Editing a nanobody against an HMA domain

The binder covers a largely helical, partly hydrophobic surface, with its adjoining loops, on an HMA domain-containing protein from Mageeibacillus indolicus. All structures and outcomes here are a structural model's predictions, plausible but untested by experiment.

Target sequence: MSLFGIKPNNNKYEITLHVKGMMCSHCEAMVNKALDVIPGIISHSAAAATGEVRIIAGEVLSEEMLAGAVTGLGYQLIDYQIRKL

Starting nanobody: QVQLVESGGGLVQAGGSLRLSCAASGSIFYIITMGWYRQAPGKQRELVAVINFLGFTKYADSVEGRSTISSDNAKNTVYLQLSSLKPEDTAVYYCNADLTLLDDPSKLYDYWGQGTQVTVSS

The predicted pose of the binder on its target:
Amino acid sequence: MSLFGIKPNNNKYEITLHVKGMMCSHCEAMVNKALDVIPGIISHSAAAATGEVRIIAGEVLSEEMLAGAVTGLGYQLIDYQIRKL
Amino acid sequence: QVQLVESGGGLVQAGGSLRLSCAASGSIFYIITMGWYRQAPGKQRELVAVINFLGFTKYADSVEGRSTISSDNAKNTVYLQLSSLKPEDTAVYYCNADLTLLDDPSKLYDYWGQGTQVTVSS
Repeated sequence: MSLFGIKPNNNKYEITLHVKGMMCSHCEAMVNKALDVIPGIISHSAAAATGEVRIIAGEVLSEEMLAGAVTGLGYQLIDYQIRKL
Repeated sequence: QVQLVESGGGLVQAGGSLRLSCAASGSIFYIITMGWYRQAPGKQRELVAVINFLGFTKYADSVEGRSTISSDNAKNTVYLQLSSLKPEDTAVYYCNADLTLLDDPSKLYDYWGQGTQVTVSS
């Protein structure tokens, strides 16, 4: 339902981050913990073995915001890719 | 080591409000998330509200619209404002923090307070 006839946004995006500095399963847990609270994220995963963080979101999440989350945990964002699903 | 100290619990009438506080202190730490859980007699501990280091918040459906979590980063303190309290909000409320320590920044530590009782009478 919309207050002014605006339909709900049905867009989904896949965001793939490559992150330097994730060395272990605890690093995965820290990334996942930070992402759990961010609105717009439908699901997420982090793999320390590859440095990959994959996010499914209902809206575009900016590289700048996600870089801030990653650097705030002590890691470095190497690459940000987004595609509409 | 890190200690979490809750305050602000007590007895309140239905429809009333309470503000819970949780202060973190101890070793040099960096908080990833901080928040509140509650456990009523005979029930499992459940999330009430959480805030992360970026300032994003999430609330349990059972308290959405009736609770507000906020932080004072200068004091390493989070607050939970509960309003329109109901007898079913009666529980022990626990502060929780997930954090890293300066000397072991690759490990996520999980700390809990001892809990503060909230009792809502009808």

Numbering is sequential along each chain. Edits are always to the binder, and each candidate is compared with the baseline, the best design so far.

Problem. In CDR1, I32 rests against target K33 and A34. What does I32L do?

Solution. The candidate is expected to be a much weaker binder and is dropped. It has no reliable pose. Leucine is as large as isoleucine but branches farther out, so shape probably matters here.

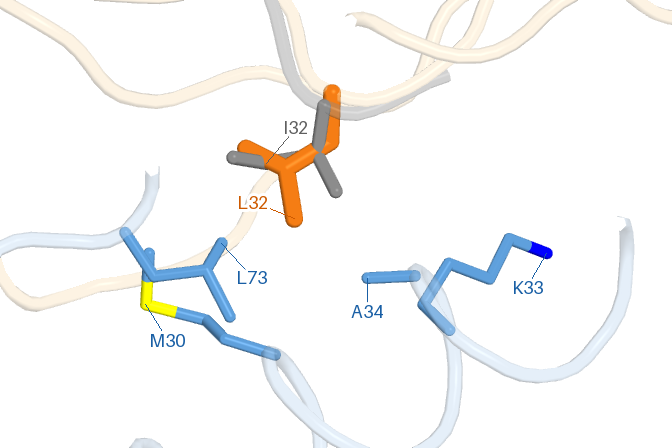
I32L near target M30, K33, A34 and L73, with the old side chain gray, the new one orange and target residues blue. These views use one predicted model apiece and draw its polar contacts as dashes; a bond that most other predictions lack is treated as absent in the text.

Problem. L54 in CDR2 lies against target A69. How does L54Q fare?

Solution. It is predicted to strengthen binding and becomes the baseline. Q54 touches target G68 and A69 and hydrogen bonds to the M65 backbone, while binder I32 gains contact with target M30. The amide likely adds an anchor that leucine cannot offer.

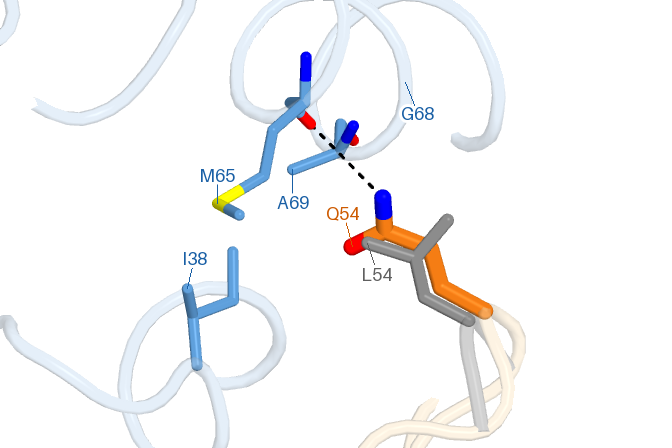
L54Q with target M65, G68 and A69.

Problem. N52 in CDR2 hydrogen bonds to the backbone of target A34 and touches V37. What follows from N52F?

Solution. Binding is predicted to weaken sharply, so N52 stays. No dependable pose emerges. The ring cannot make the hydrogen bond and probably crowds the helix.

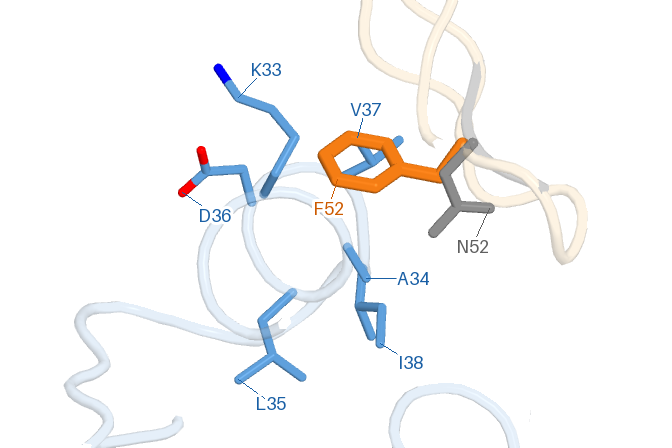
N52F, overlaid on the baseline pose, near target A34 and V37.

Problem. Binder T33 in CDR1 sits against target K33. What happens with T33E?

Solution. A much weaker binder is expected, and the edit is discarded. The model cannot place it with confidence. Although glutamate complements lysine's charge, it may be too long for this spot.

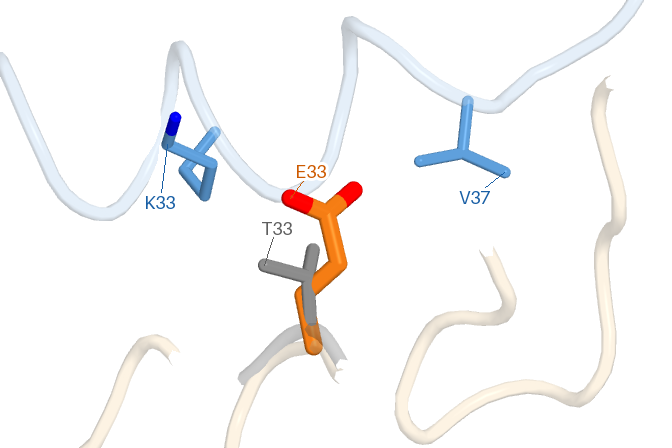
T33E, overlaid on the baseline pose, near target K33 and V37.

Problem. K107 in CDR3 leans on target H26. What is the effect of K107D?

Solution. Predicted binding is about the same, and the baseline stands. D107 hydrogen bonds to H26, apparently an even trade for lysine's packing.

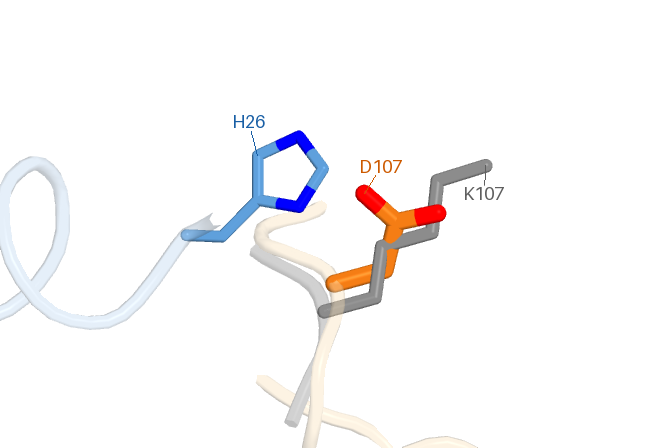
K107D with target H26.

Problem. F53 in CDR2 contacts target A34, A69, G72 and L73. In CDR3, D98 forms a salt bridge with target K33, T100 touches M30, and S106 grazes C24, H26, C27 and M30. How do F53Y, D98S, T100R and S106G fare together?

Solution. The candidate is expected to be a far weaker binder and is set aside. Its pose is uncertain. Removing the acid and adding an arginine could disfavor the approach to target K33, but no single edit can be blamed.

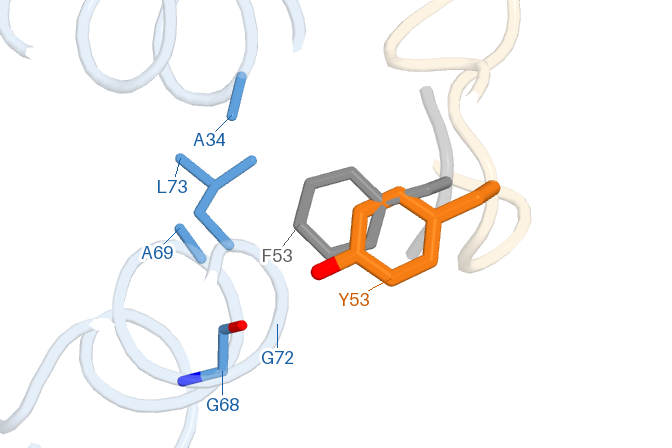
F53Y, overlaid on the baseline pose, near target A34, A69, G72 and L73.

Problem. T57 in CDR2 only brushes target V37. What does T57A change?

Solution. The edit is predicted to strengthen binding and is carried forward. A57 brushes target V37 and P39. Such faint contacts do not explain the gain.

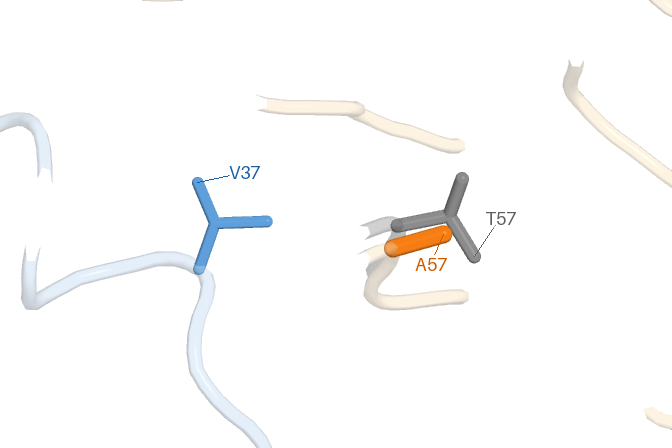
T57A with target V37.

Problem. In CDR1, F29 has no lasting target contact, and Y30 hydrogen bonds to the backbone of target G72. What comes of F29S with Y30R?

Solution. A stronger binder is expected, and both edits join the baseline. S29 stays clear of the target, while R30 keeps the hydrogen bond and also lies against target L73. That packing may help, as may removing an exposed phenylalanine; the effects cannot be separated.

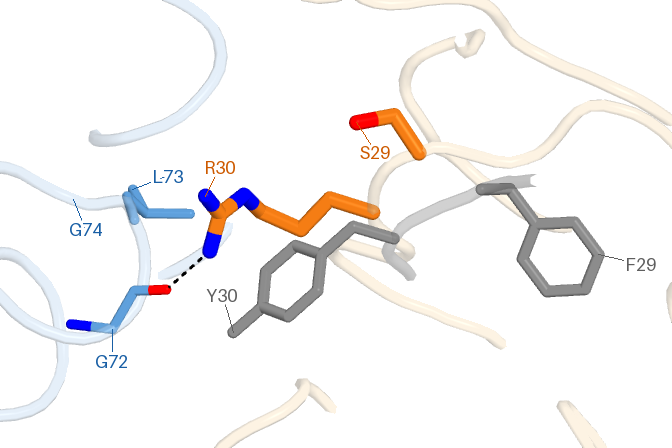
Y30R and F29S near target G72, L73 and G74.

Problem. Binder T33 still rests on target K33. How does T33R compare?

Solution. It is predicted to weaken binding and is not kept. R33 touches the lysine, bringing like charges together, and binder F53 and Q54 lose contact with target A34 and G68 respectively. Repulsion may contribute, but since glutamate also fares poorly, the site likely prefers a small, neutral residue.

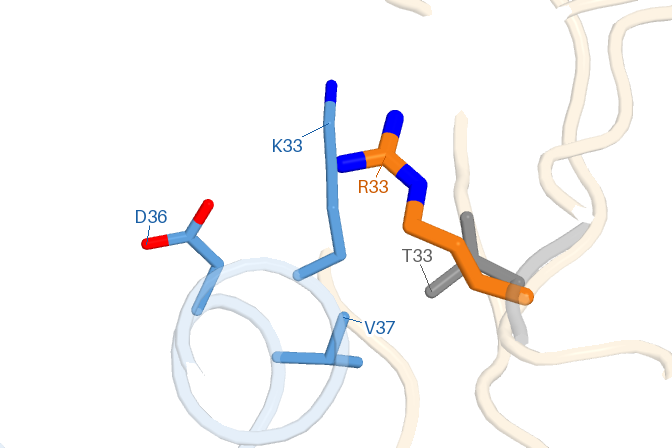
T33R with target K33, D36 and V37.

Problem. In CDR2, V50 touches target V37, and F56 covers V37, I38, P39 and M65. In CDR3, K107 meets target H26, and D110 makes no steady contact. What do V50L, F56Y, K107I and D110E do together?

Solution. This candidate is expected to be a stronger binder and becomes the baseline. Each position keeps its partners, with E110 still off the target, while binder K58 loses its hydrogen bond to the target D36 backbone. Snugger packing is plausible, but the contacts do not explain the gain or single out an edit.

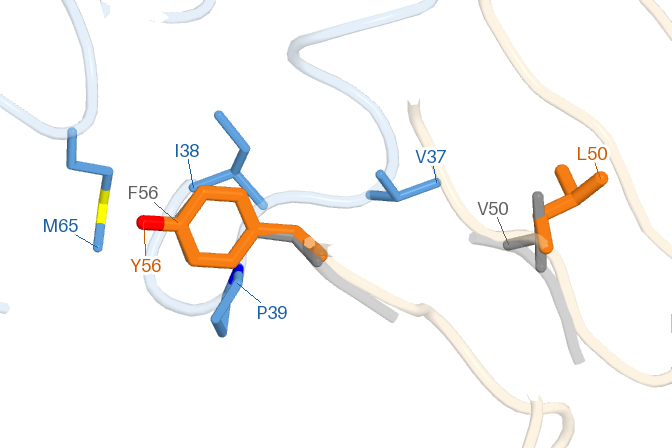
F56Y and V50L with target V37, I38, P39 and M65.

Problem. F53 sits among target A34, A69, G72 and L73. What is the result of F53M?

Solution. Binding is predicted to weaken greatly, so F53 remains. M53 holds no steady contact, and binder T100 leaves target M30. New contacts, from binder I32 to target L73 and a hydrogen bond from binder Q54 to the target A69 backbone, do not compensate. A flexible chain probably fills this patch less well than a flat ring.

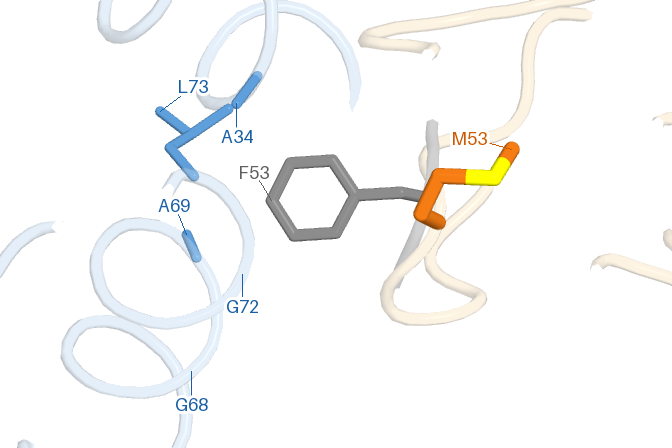
F53M near target A34, A69, G72 and L73.

Problem. Q54 hydrogen bonds to the target M65 backbone and touches G68 and A69. How does Q54V fare?

Solution. The candidate is expected to be a much weaker binder and is dropped. V54 reaches only target G68, and the backbone of binder L108 loses a hydrogen bond to target H26. Valine seems too short and has no polar tip to anchor it.

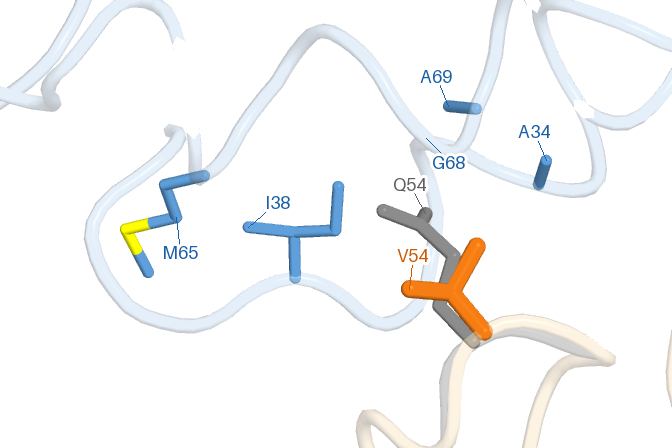
Q54V near target M65, G68 and A69.

Problem. With Q54 again set against target M65, G68 and A69, what does Q54K do?

Solution. It is predicted to weaken binding severely, and glutamine stays. No trustworthy pose results. Lysine can donate hydrogen bonds, but its charge and extra length may suit this close approach poorly.

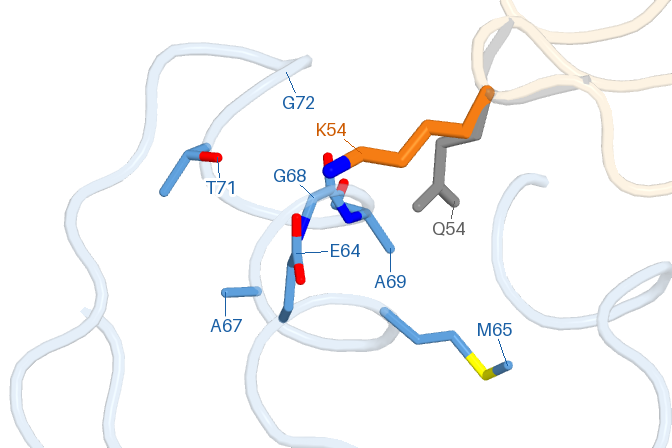
Q54K, overlaid on the baseline pose, near target M65, G68 and A69.

Problem. N52 retains its hydrogen bond to target A34 and its contact with V37. What about N52L?

Solution. A far weaker binder is expected, so the baseline holds. The pose is unresolved. Leucine resembles asparagine in shape, which suggests that the amide matters and that bulk alone does not explain the phenylalanine result.

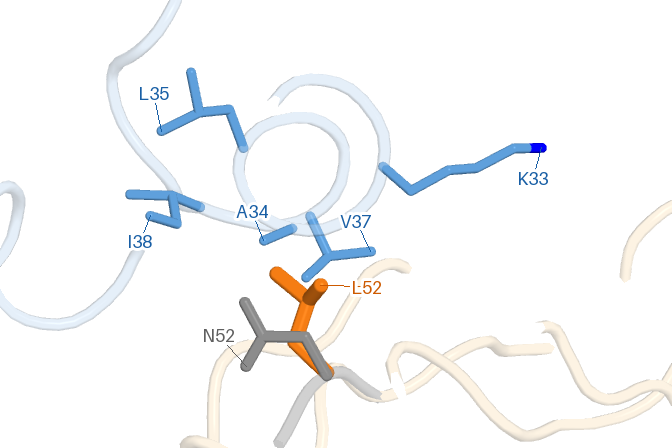
N52L, overlaid on the baseline pose, near target A34 and V37.

Problem. N52 binds the target A34 backbone, Y56 covers V37, I38, P39 and M65, and I107 touches H26. L108 in CDR3 contacts target A29 and M30 and hydrogen bonds to H26 through its own backbone. How do N52Y, Y56I, I107Y and L108K fare?

Solution. Together they are predicted to weaken binding drastically, and none is kept. The binder finds no convincing placement. Losing N52 could suffice, judging by the single edits there, though the others may contribute.

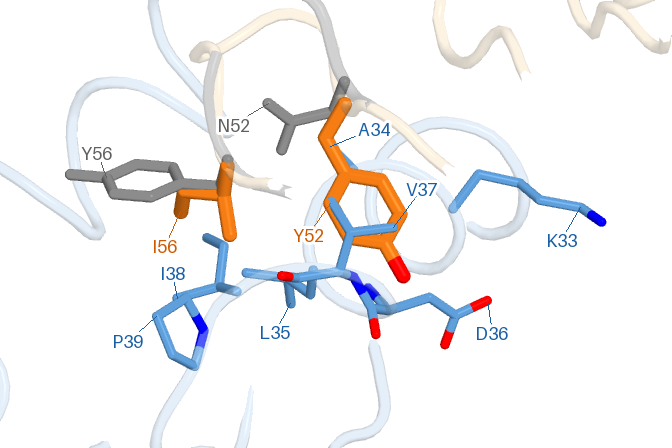
N52Y and Y56I, overlaid on the baseline pose, near target A34, V37, I38 and P39.

Problem. I32 touches target M30, K33 and A34, L50 meets V37, Y56 spans V37, I38, P39 and M65, and P105 in CDR3 grazes M30. What follows from I32L, L50F, Y56W and P105I?

Solution. The candidate is expected to be a much weaker binder and is discarded. Its position is uncertain. I32L was damaging alone in an earlier design, and the larger rings may also crowd target V37.

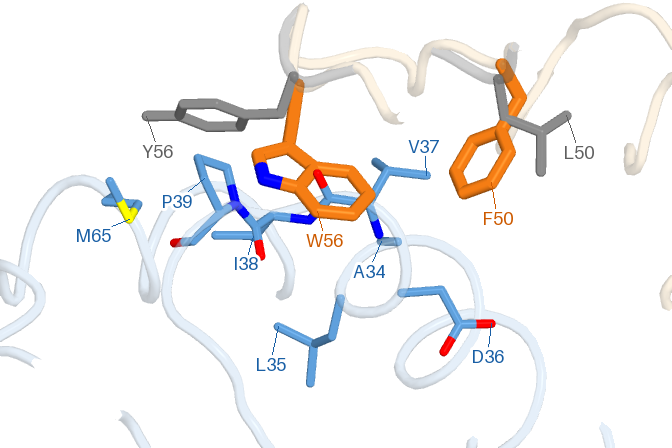
Y56W and L50F, overlaid on the baseline pose, near target V37, I38, P39 and M65.

Problem. R30 hydrogen bonds to the target G72 backbone and lies on L73. What does R30G do?

Solution. Predicted binding hardly changes, and the baseline keeps R30. G30 has no steady contact, so arginine's interactions apparently add little. This cautions against crediting them for the earlier CDR1 gain.

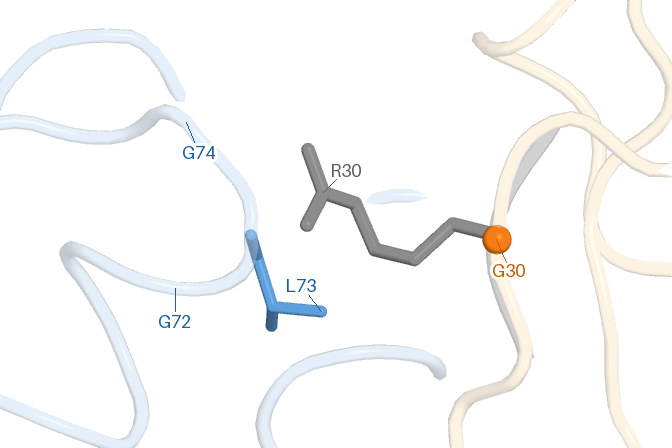
R30G near target G72, L73 and G74.

Problem. F53 still contacts target A34, A69, G72 and L73. How does F53Y fare alone?

Solution. It is predicted to weaken binding and is left out. Y53 keeps target A34, G72 and L73, but trades packing on A69 for a hydrogen bond to its backbone. Fitting a hydroxyl into this nonpolar patch probably costs more than the bond returns.

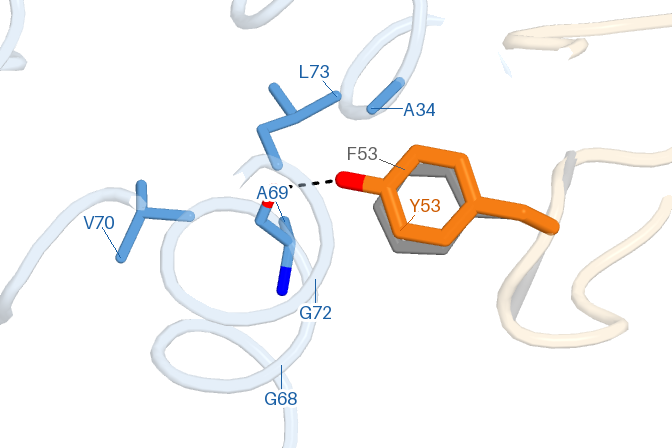
F53Y with target A34, A69, G72 and L73.

Problem. R30 contacts target G72 and L73, F53 meets A34, A69, G72 and L73, A57 skims V37, and I107 touches H26. What comes of R30L, F53H, A57I and I107L?

Solution. A weaker binder is expected, and the baseline is unchanged. L30 keeps only target L73, while I57 and L107 keep their partners. H53 hydrogen bonds to the target A69 backbone but loses A34. Binder I32 gains target L73, and binder T100 loses target M30. The smaller, more polar ring is a likely cause, though it is not isolated.

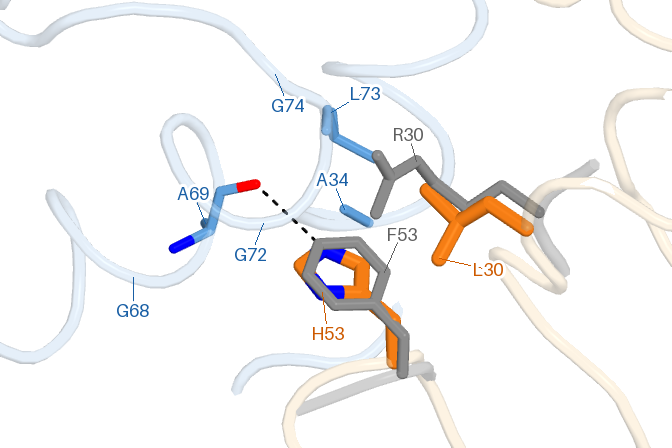
F53H and R30L with target A34, A69, G72 and L73.

The best design carries F29S, Y30R, V50L, L54Q, F56Y, T57A, K107I and D110E. It has a confidently modelled interface and is expected to be a much stronger binder than the start.

Final nanobody: QVQLVESGGGLVQAGGSLRLSCAASGSISRIITMGWYRQAPGKQRELVALINFQGYAKYADSVEGRSTISSDNAKNTVYLQLSSLKPEDTAVYYCNADLTLLDDPSILYEYWGQGTQVTVSS

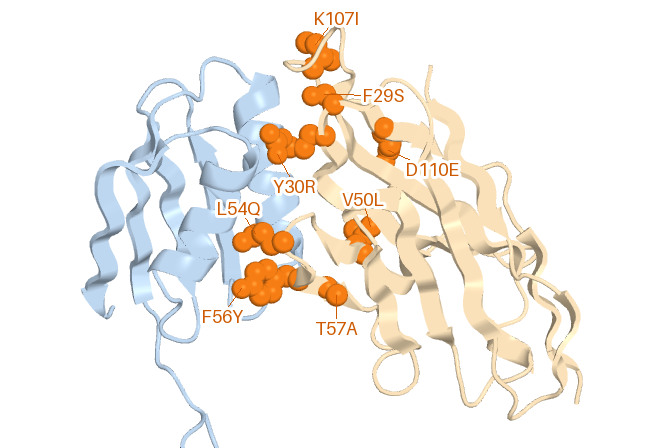
The final complex, with the target pale blue, the binder pale orange and the changed side chains as orange spheres.

Against this target, the predictions favor an interface carried by CDR2: asparagine at binder position 52 for the target A34 backbone, phenylalanine at 53 for the patch around A69, G72 and L73, and glutamine at 54 for the M65 backbone. Beside target K33, they favor isoleucine at binder position 32 and a small, neutral threonine at 33.

The best design also has leucine at 50 and tyrosine at 56 over target V37, an acid at 98 paired with target K33, and leucine at 108 against target A29 and M30, though none is tested alone. Alanine is preferred to threonine at 57, while 30 and 107 appear tolerant. The predictions argue against long, charged side chains at 33, hydrophobic replacements at 52, polar rings or methionine at 53, and valine or lysine at 54.